The target was replication factor A protein 3 from Euplotes crassus.

Target sequence: MSEEASRELFTPVLKEHLNDFSSSNVIFVGKVKSNDGRTLTLTDSNEDEVSITDFNGDSNITGFVEIRGVSSSDSSIEFKDITQYNSDFNLNQYEDMLKYGHKMNKDCLLP

Starting nanobody, numbered sequentially rather than by an antibody scheme: QVQLQESGGGLVQPGGSLRLSCAASGTSLSRNLMGWYRQAPGKERELVASILSPEYIYYAESVEGRFTISRDNVKNTLYLQMNSLKPEDTAMYYCRDLSRNSWGQGTQVTVSS

This is the structural model for those sequences.
């Protein structure tokens, strides 16, 4: 039995989906707004904020990041992992892909 | 056990084409968010293309119109068709199952005259 934490399934979401995925593993991509050492604040393309709690990654991270974590409110995610994206990442297009995926074929986004 | 294995990289002249393949075993790709990433030495990692379904695809601006991501559910394989290659496409290319955070080992693409 070797299906430990490295095989957890995560669902890509927008901020508007966080409450619907409460207590579930999610992937959120946003732009770093601030980092106080324990809380990383990201913004989406609408400049709405999502707080990443219990952050323990690089304290000087900036730009676009992918967060994996547990949705804990309509605007917060409990941190598990982070991946940095390139500085010219197109957040709007990525979000549009997810909006259409959730709207037109929700089964594609469920584990 | 989930394994992702890339193939299809190589040396090619500007304007040429390559098709990358990512064979998956131990899981089905059909419901997972899959992606191709690339990274050159000293550069940021870049999401090149990502696919949820044939209708819902992301492409980085630098490759849109030239690269095509697709998935073959029968072969359980992810593809990246790369046309009109440029020197700036030179990088190590990685296949990734984003939902499981699984990465392949990478395949090198080198575009030079």

All structures and effects on binding here were computed, so they are plausible estimates and not measurements.

## Design 1: R31S

Relative to the starting nanobody, R31S made the predicted interaction with the target weaker. R31 in the binder's CDR1 had only grazed target C108, and serine grazed C108 and L109. Such marginal contacts did not explain the loss. The starting sequence remained the working design.

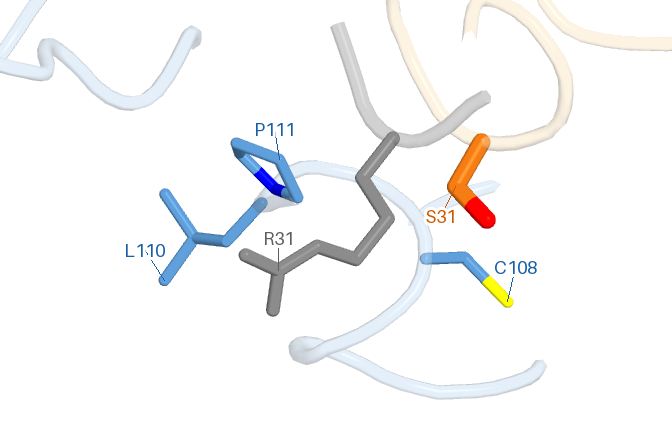
R31S near target C108, L110 and P111, with the old side chain in gray, the new one in orange and target residues in blue. Only one of the repeated predictions is pictured each time, with dashes for its possible hydrogen bonds; only those that persist from model to model count as bonds in the text.

## Design 2: R31Y

Our calculations indicated that R31Y strongly disfavored complex formation. With a rigid aromatic ring replacing the flexible, charged arginine, the binder could not be placed reliably on the target. The light original contact with target C108 did not account for so large an effect.

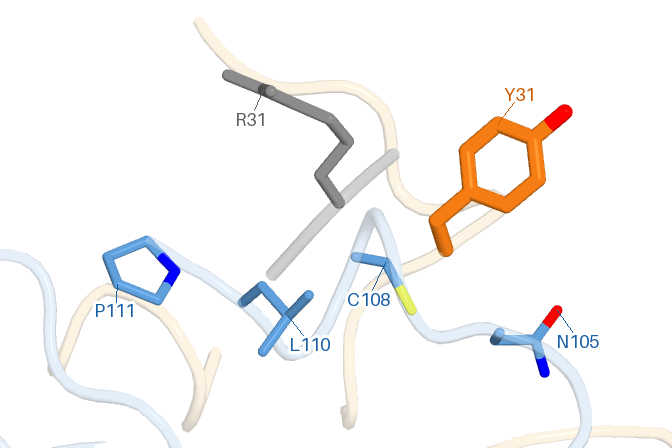
R31Y with target N105, C108, L110 and P111.

## Design 3: L33V

After L33V, the predicted affinity was much lower. L33 in CDR1 had rested against target P12 and M97, whereas the valine variant had no dependable binding geometry. Valine is also hydrophobic, but it is shorter and branches closer to the backbone, so it may have been unable to reach this nonpolar patch.

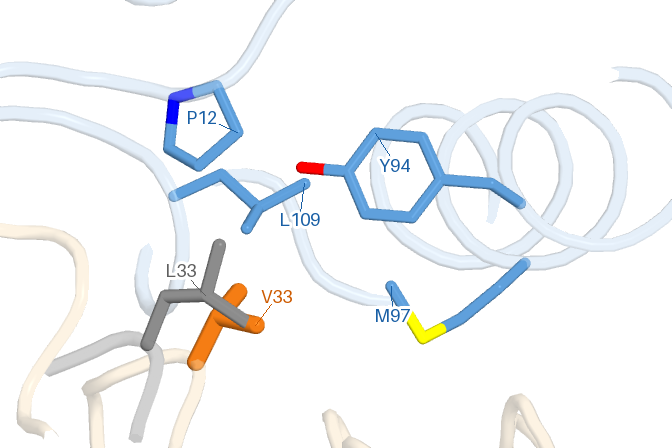
L33V with target P12, Y94, M97 and L109.

## Design 4: I57V

I57V retained about the same computed affinity as the working design. Both side chains at this CDR2 position only brushed target Q93 and M97, which probably left little to lose by removing one carbon. The swap was not carried forward.

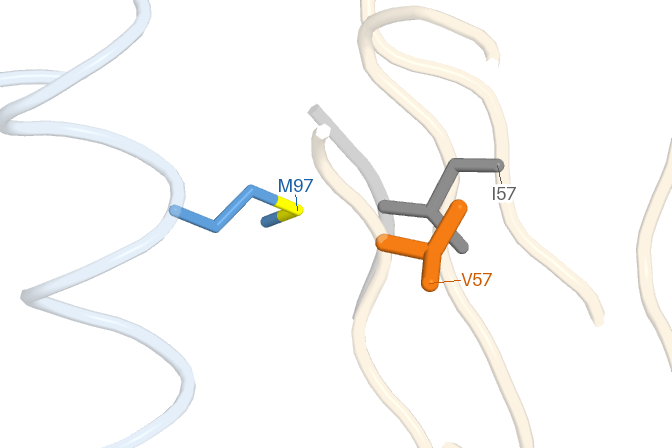
I57V beside target M97.

## Design 5: R96H

With R96H installed, the nanobody was expected to be a far inferior binder. R96 in CDR3 had formed a salt bridge with target E66, despite lying near the positive target R68. The variant gave no trustworthy pose. Histidine is shorter and mostly uncharged at neutral pH, so it was presumably a poor partner for the glutamate.

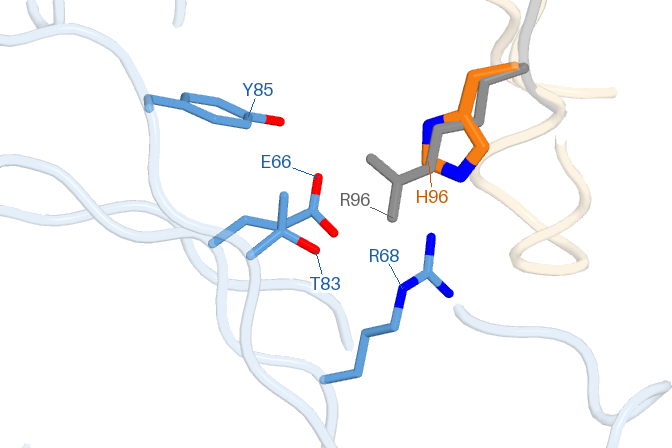
R96H laid onto the earlier design's pose, with target E66, R68, T83 and Y85.

## Design 6: S53N/I57M/Y58F

The complex bearing S53N/I57M/Y58F was predicted to be much looser than that of the working design, and its arrangement was uncertain. Of these CDR2 residues, S53 had made no consistent contact and I57 only faint ones. Y58 had lain against target F89, N90, Q93, Y94 and M97 and hydrogen-bonded to the N90 backbone. Losing the tyrosine hydroxyl was a plausible cause, but none of the swaps was tested alone.

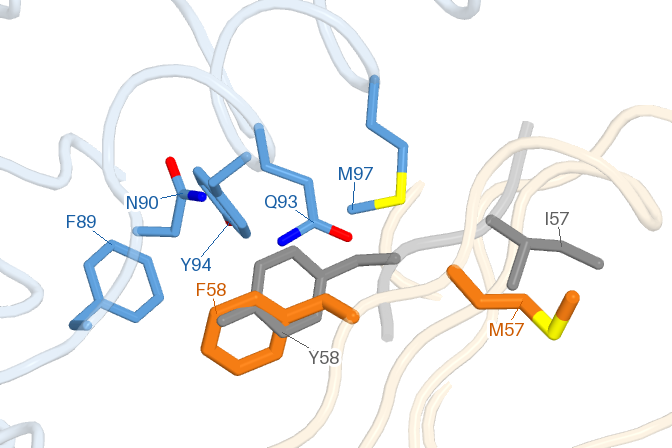
Y58F and I57M with target F89, N90, Q93, Y94 and M97.

## Design 7: S50L/R100W/N101D

Compared with the working design, S50L/R100W/N101D strengthened the modelled interaction. In CDR2, S50 had hardly reached target M97, while leucine packed against both Y94 and M97 on a target helix. In CDR3, R100 had contacted target L9, and the broader tryptophan covered R7, E8 and L9.

Binder D101 kept the asparagine's packing against target R68 and added a salt bridge to it, plus a backbone hydrogen bond to target R7, although its charge sat near target D81. Elsewhere, binder Y58 lost contact with target M97. The gain could not be assigned to any one swap, and all three entered the working design.

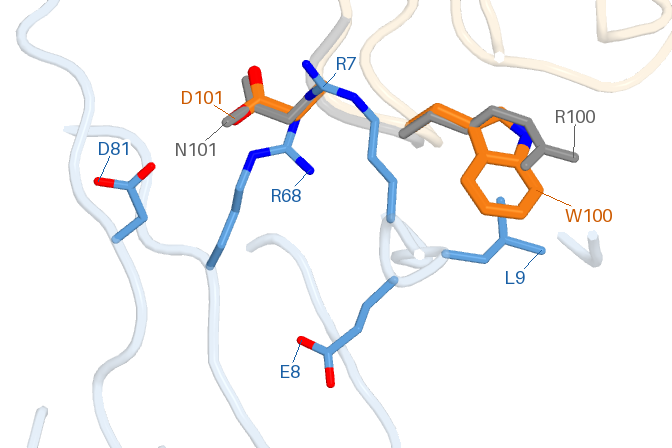
R100W and N101D with target R7, E8, L9, R68 and D81.

## Design 8: Y58N

The calculations indicated that Y58N disfavored complex formation. Asparagine preserved the hydrogen bond to the target N90 backbone and the contact with Q93, but gave up the ring's packing against F89, N90 and Y94. Other contacts shifted too, with binder W100 leaving target E8. The hydrogen bond alone was apparently no substitute for a broad aromatic surface.

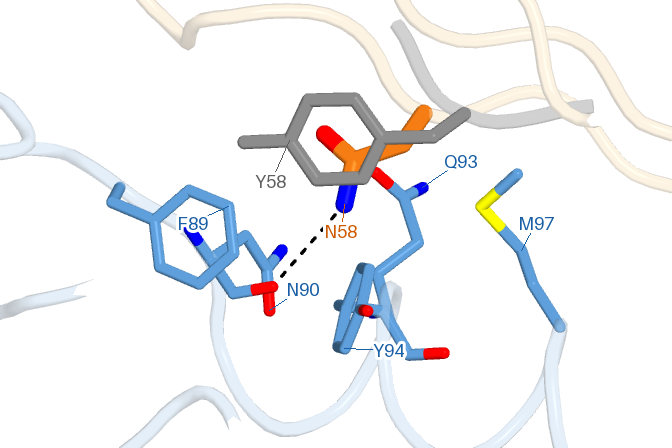
Y58N with target F89, N90, Q93, Y94 and M97.

## Design 9: L50N

After L50N, the computed affinity fell sharply. Asparagine still met target M97 but no longer Y94, and binder L47 lost its backbone hydrogen bond to target N86. A new contact between binder L52 and target G101 did not compensate. A polar amide is costly to bury without hydrogen-bond partners, which suggested that this patch preferred a hydrophobic side chain.

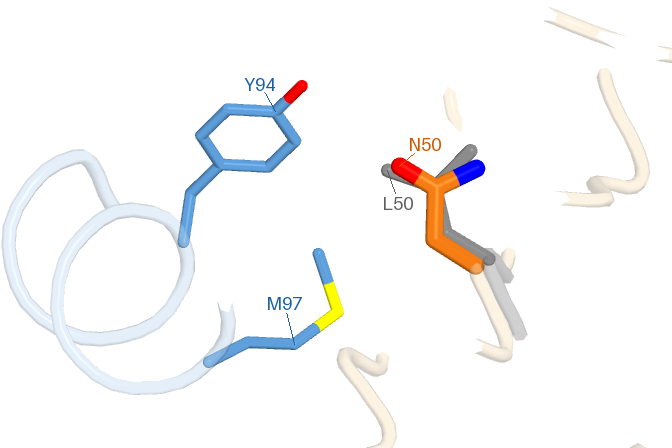
L50N with target Y94 and M97.

## Design 10: L33G/L50I/Y59K

L33G/L50I/Y59K left the predicted affinity diminished versus the working design. Glycine removed the packing of binder L33 against target P12 and M97. Binder I50 kept leucine's contacts with target Y94 and M97, and K59 kept its backbone hydrogen bond to target Q93. Framework Y37 lost its hydrogen bond to target Y85, while binder Y58 regained target M97. The missing side chain at position 33 was the likeliest cause, though it was not isolated.

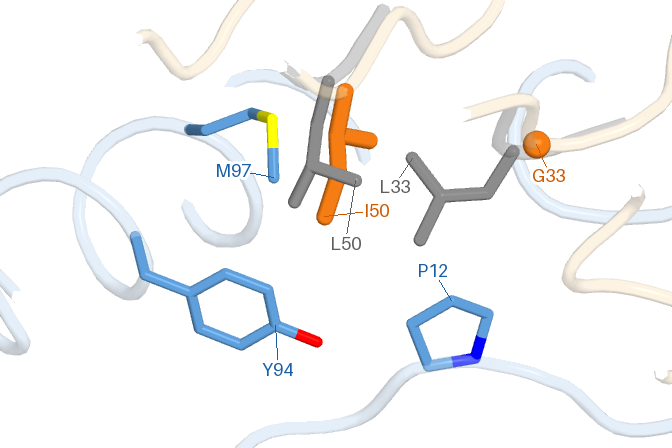
L50I and L33G with target P12, Y94 and M97.

## Design 11: R31Q/L33S/L52Y

With R31Q/L33S/L52Y in place, the nanobody was predicted to be a much poorer binder. In the working design, R31 now lay against target D107 and hydrogen-bonded to its backbone, whereas glutamine only skimmed target C108. Serine at position 33 lost target M97 and scarcely reached P12.

In CDR2, L52 had contacted target C108 and L109. Tyrosine spread over target P12, M97, L98, G101 and L109 and hydrogen-bonded to H102, but binder L47 and Y58 lost contacts elsewhere. A larger footprint at one position did not rescue the combination, and the separate effects remained unknown.

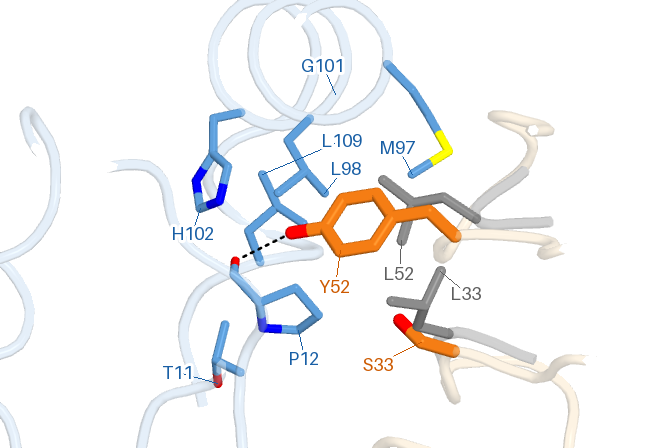
L52Y and L33S with target P12, M97, L98, G101, H102 and L109.

## Design 12: Y58Q

The complex bearing Y58Q was modelled as looser than that of the working design. Like asparagine, glutamine held the target N90 backbone and Q93 but lost the packing against F89, N90 and Y94. Binder Y59 also lost its backbone hydrogen bond to target Q93. That both amides fell short supported a role for the tyrosine ring itself.

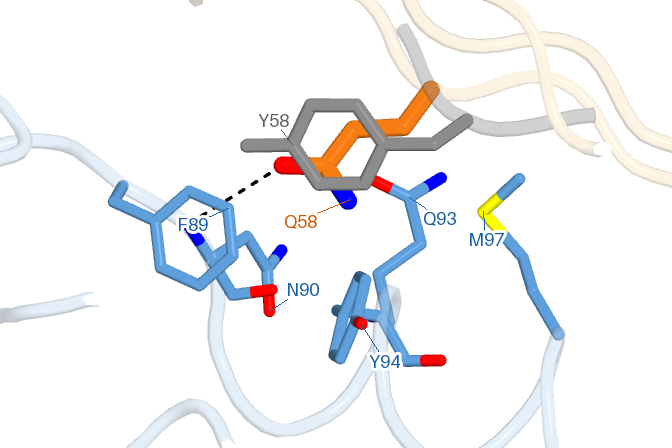
Y58Q with target F89, N90, Q93, Y94 and M97.

## Design 13: D101N

Relative to the working design, D101N made the predicted interaction neither clearly stronger nor weaker. Restoring asparagine kept the packing against target R68 but removed the salt bridge and the backbone hydrogen bond to target R7. Relief of repulsion from target D81 may have offset those losses. This suggested that the gain in design 7 came mainly from S50L, R100W or both. D101 stayed in the working design.

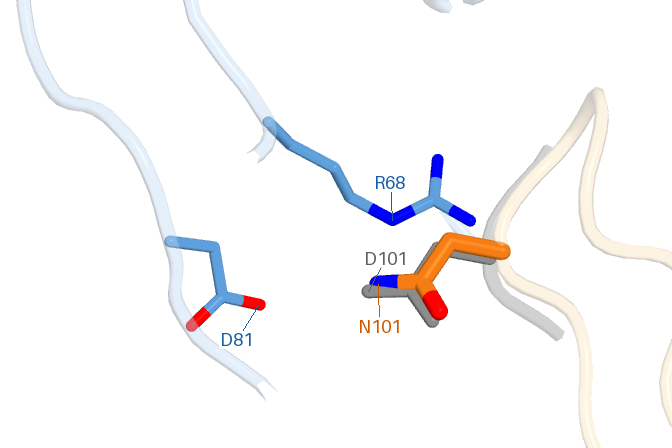
D101N with target R68 and D81.

## Design 14: R96G

Our calculations indicated that R96G made complex formation less favorable. Glycine had no stable target contact, so the salt bridge to target E66 disappeared. CDR2 contacts also shifted, with binder Y58 losing target Y94. Together with R96H, this implied that arginine's pairing with E66 outweighed its closeness to target R68. The contacts did not explain why histidine, tried on an earlier design, had cost more.

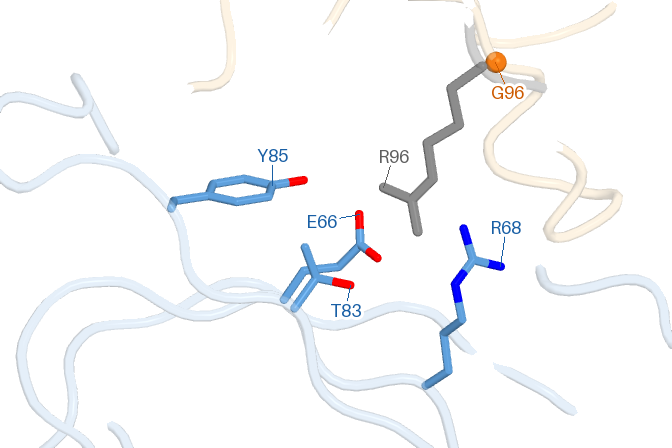
R96G with target E66, R68, T83 and Y85.

## Design 15: S102D

After S102D, the predicted affinity was higher. S102 in CDR3 had made only glancing contact with target R7, whereas aspartate formed a salt bridge with it. Framework V2 also came to rest against that arginine. Giving its positive charge a partner probably accounted for the gain, and S102D joined the working design.

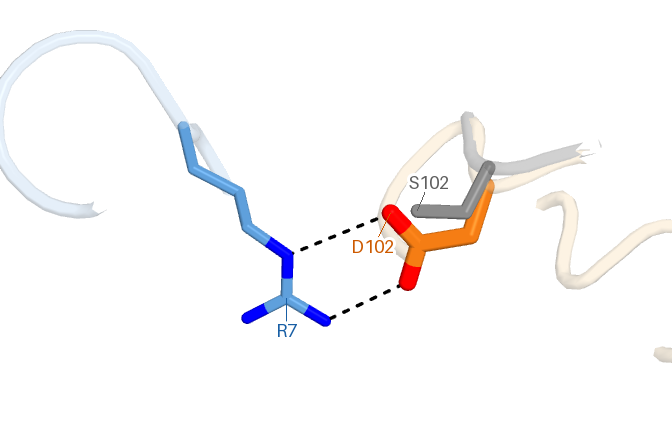
S102D beside target R7.

## Design 16: Y56L

Y56L improved the computed affinity over the working design and was kept. Y56 in CDR2 had lain against target Y100, G101 and M104, and leucine retained only Y100. Framework Y37 meanwhile gained packing against target Y85. The smaller side chain may have let the binder settle better, but the local contacts alone did not explain the improvement.

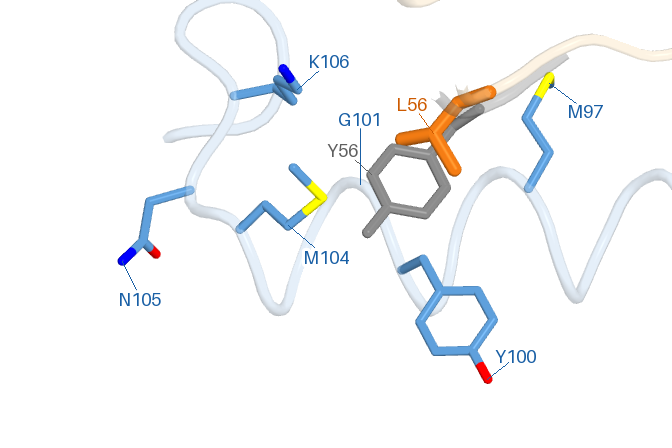
Y56L with target M97, Y100, G101, M104, N105 and K106.

## The final design and the target's preferences

The best design overall was design 16, carrying S50L/Y56L/R100W/N101D/S102D. It was predicted to bind far better than the starting nanobody, and its interface was modelled with confidence.

Final sequence: QVQLQESGGGLVQPGGSLRLSCAASGTSLSRNLMGWYRQAPGKERELVALILSPELIYYAESVEGRFTISRDNVKNTLYLQMNSLKPEDTAMYYCRDLSWDDWGQGTQVTVSS

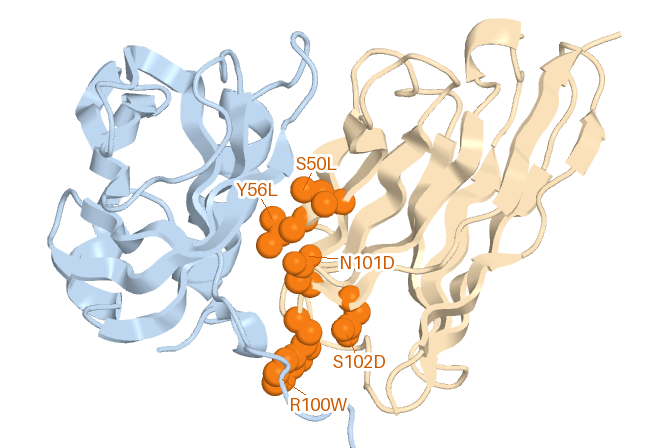
The whole final complex, with the target in pale blue, the binder in pale orange and the side chains that differ from the start as orange spheres.

The predictions favored hydrophobic packing around target Y94 and M97. Binder L33 spanned target P12 and M97, and binder L50 covered target Y94 and M97. Tyrosine suited binder position 58, combining contact across target F89, N90, Q93 and Y94 with a hydrogen bond to the target backbone. At binder position 56, facing target Y100, leucine was preferred to tyrosine.

In CDR3, they favored complementary charges, with R96 opposite target E66 and D102 opposite target R7. Binder W100 lay along target R7 to L9, although its contribution was never isolated, and position 101 accepted either aspartate or asparagine. Outside that loop, arginine was the best residue tried at binder position 31, where it ended in a salt bridge with target D107, and position 57 tolerated isoleucine or valine.

The predictions argued against shortening binder L33, putting a polar amide at position 50, trading the Y58 ring for an amide, or replacing R31 or R96.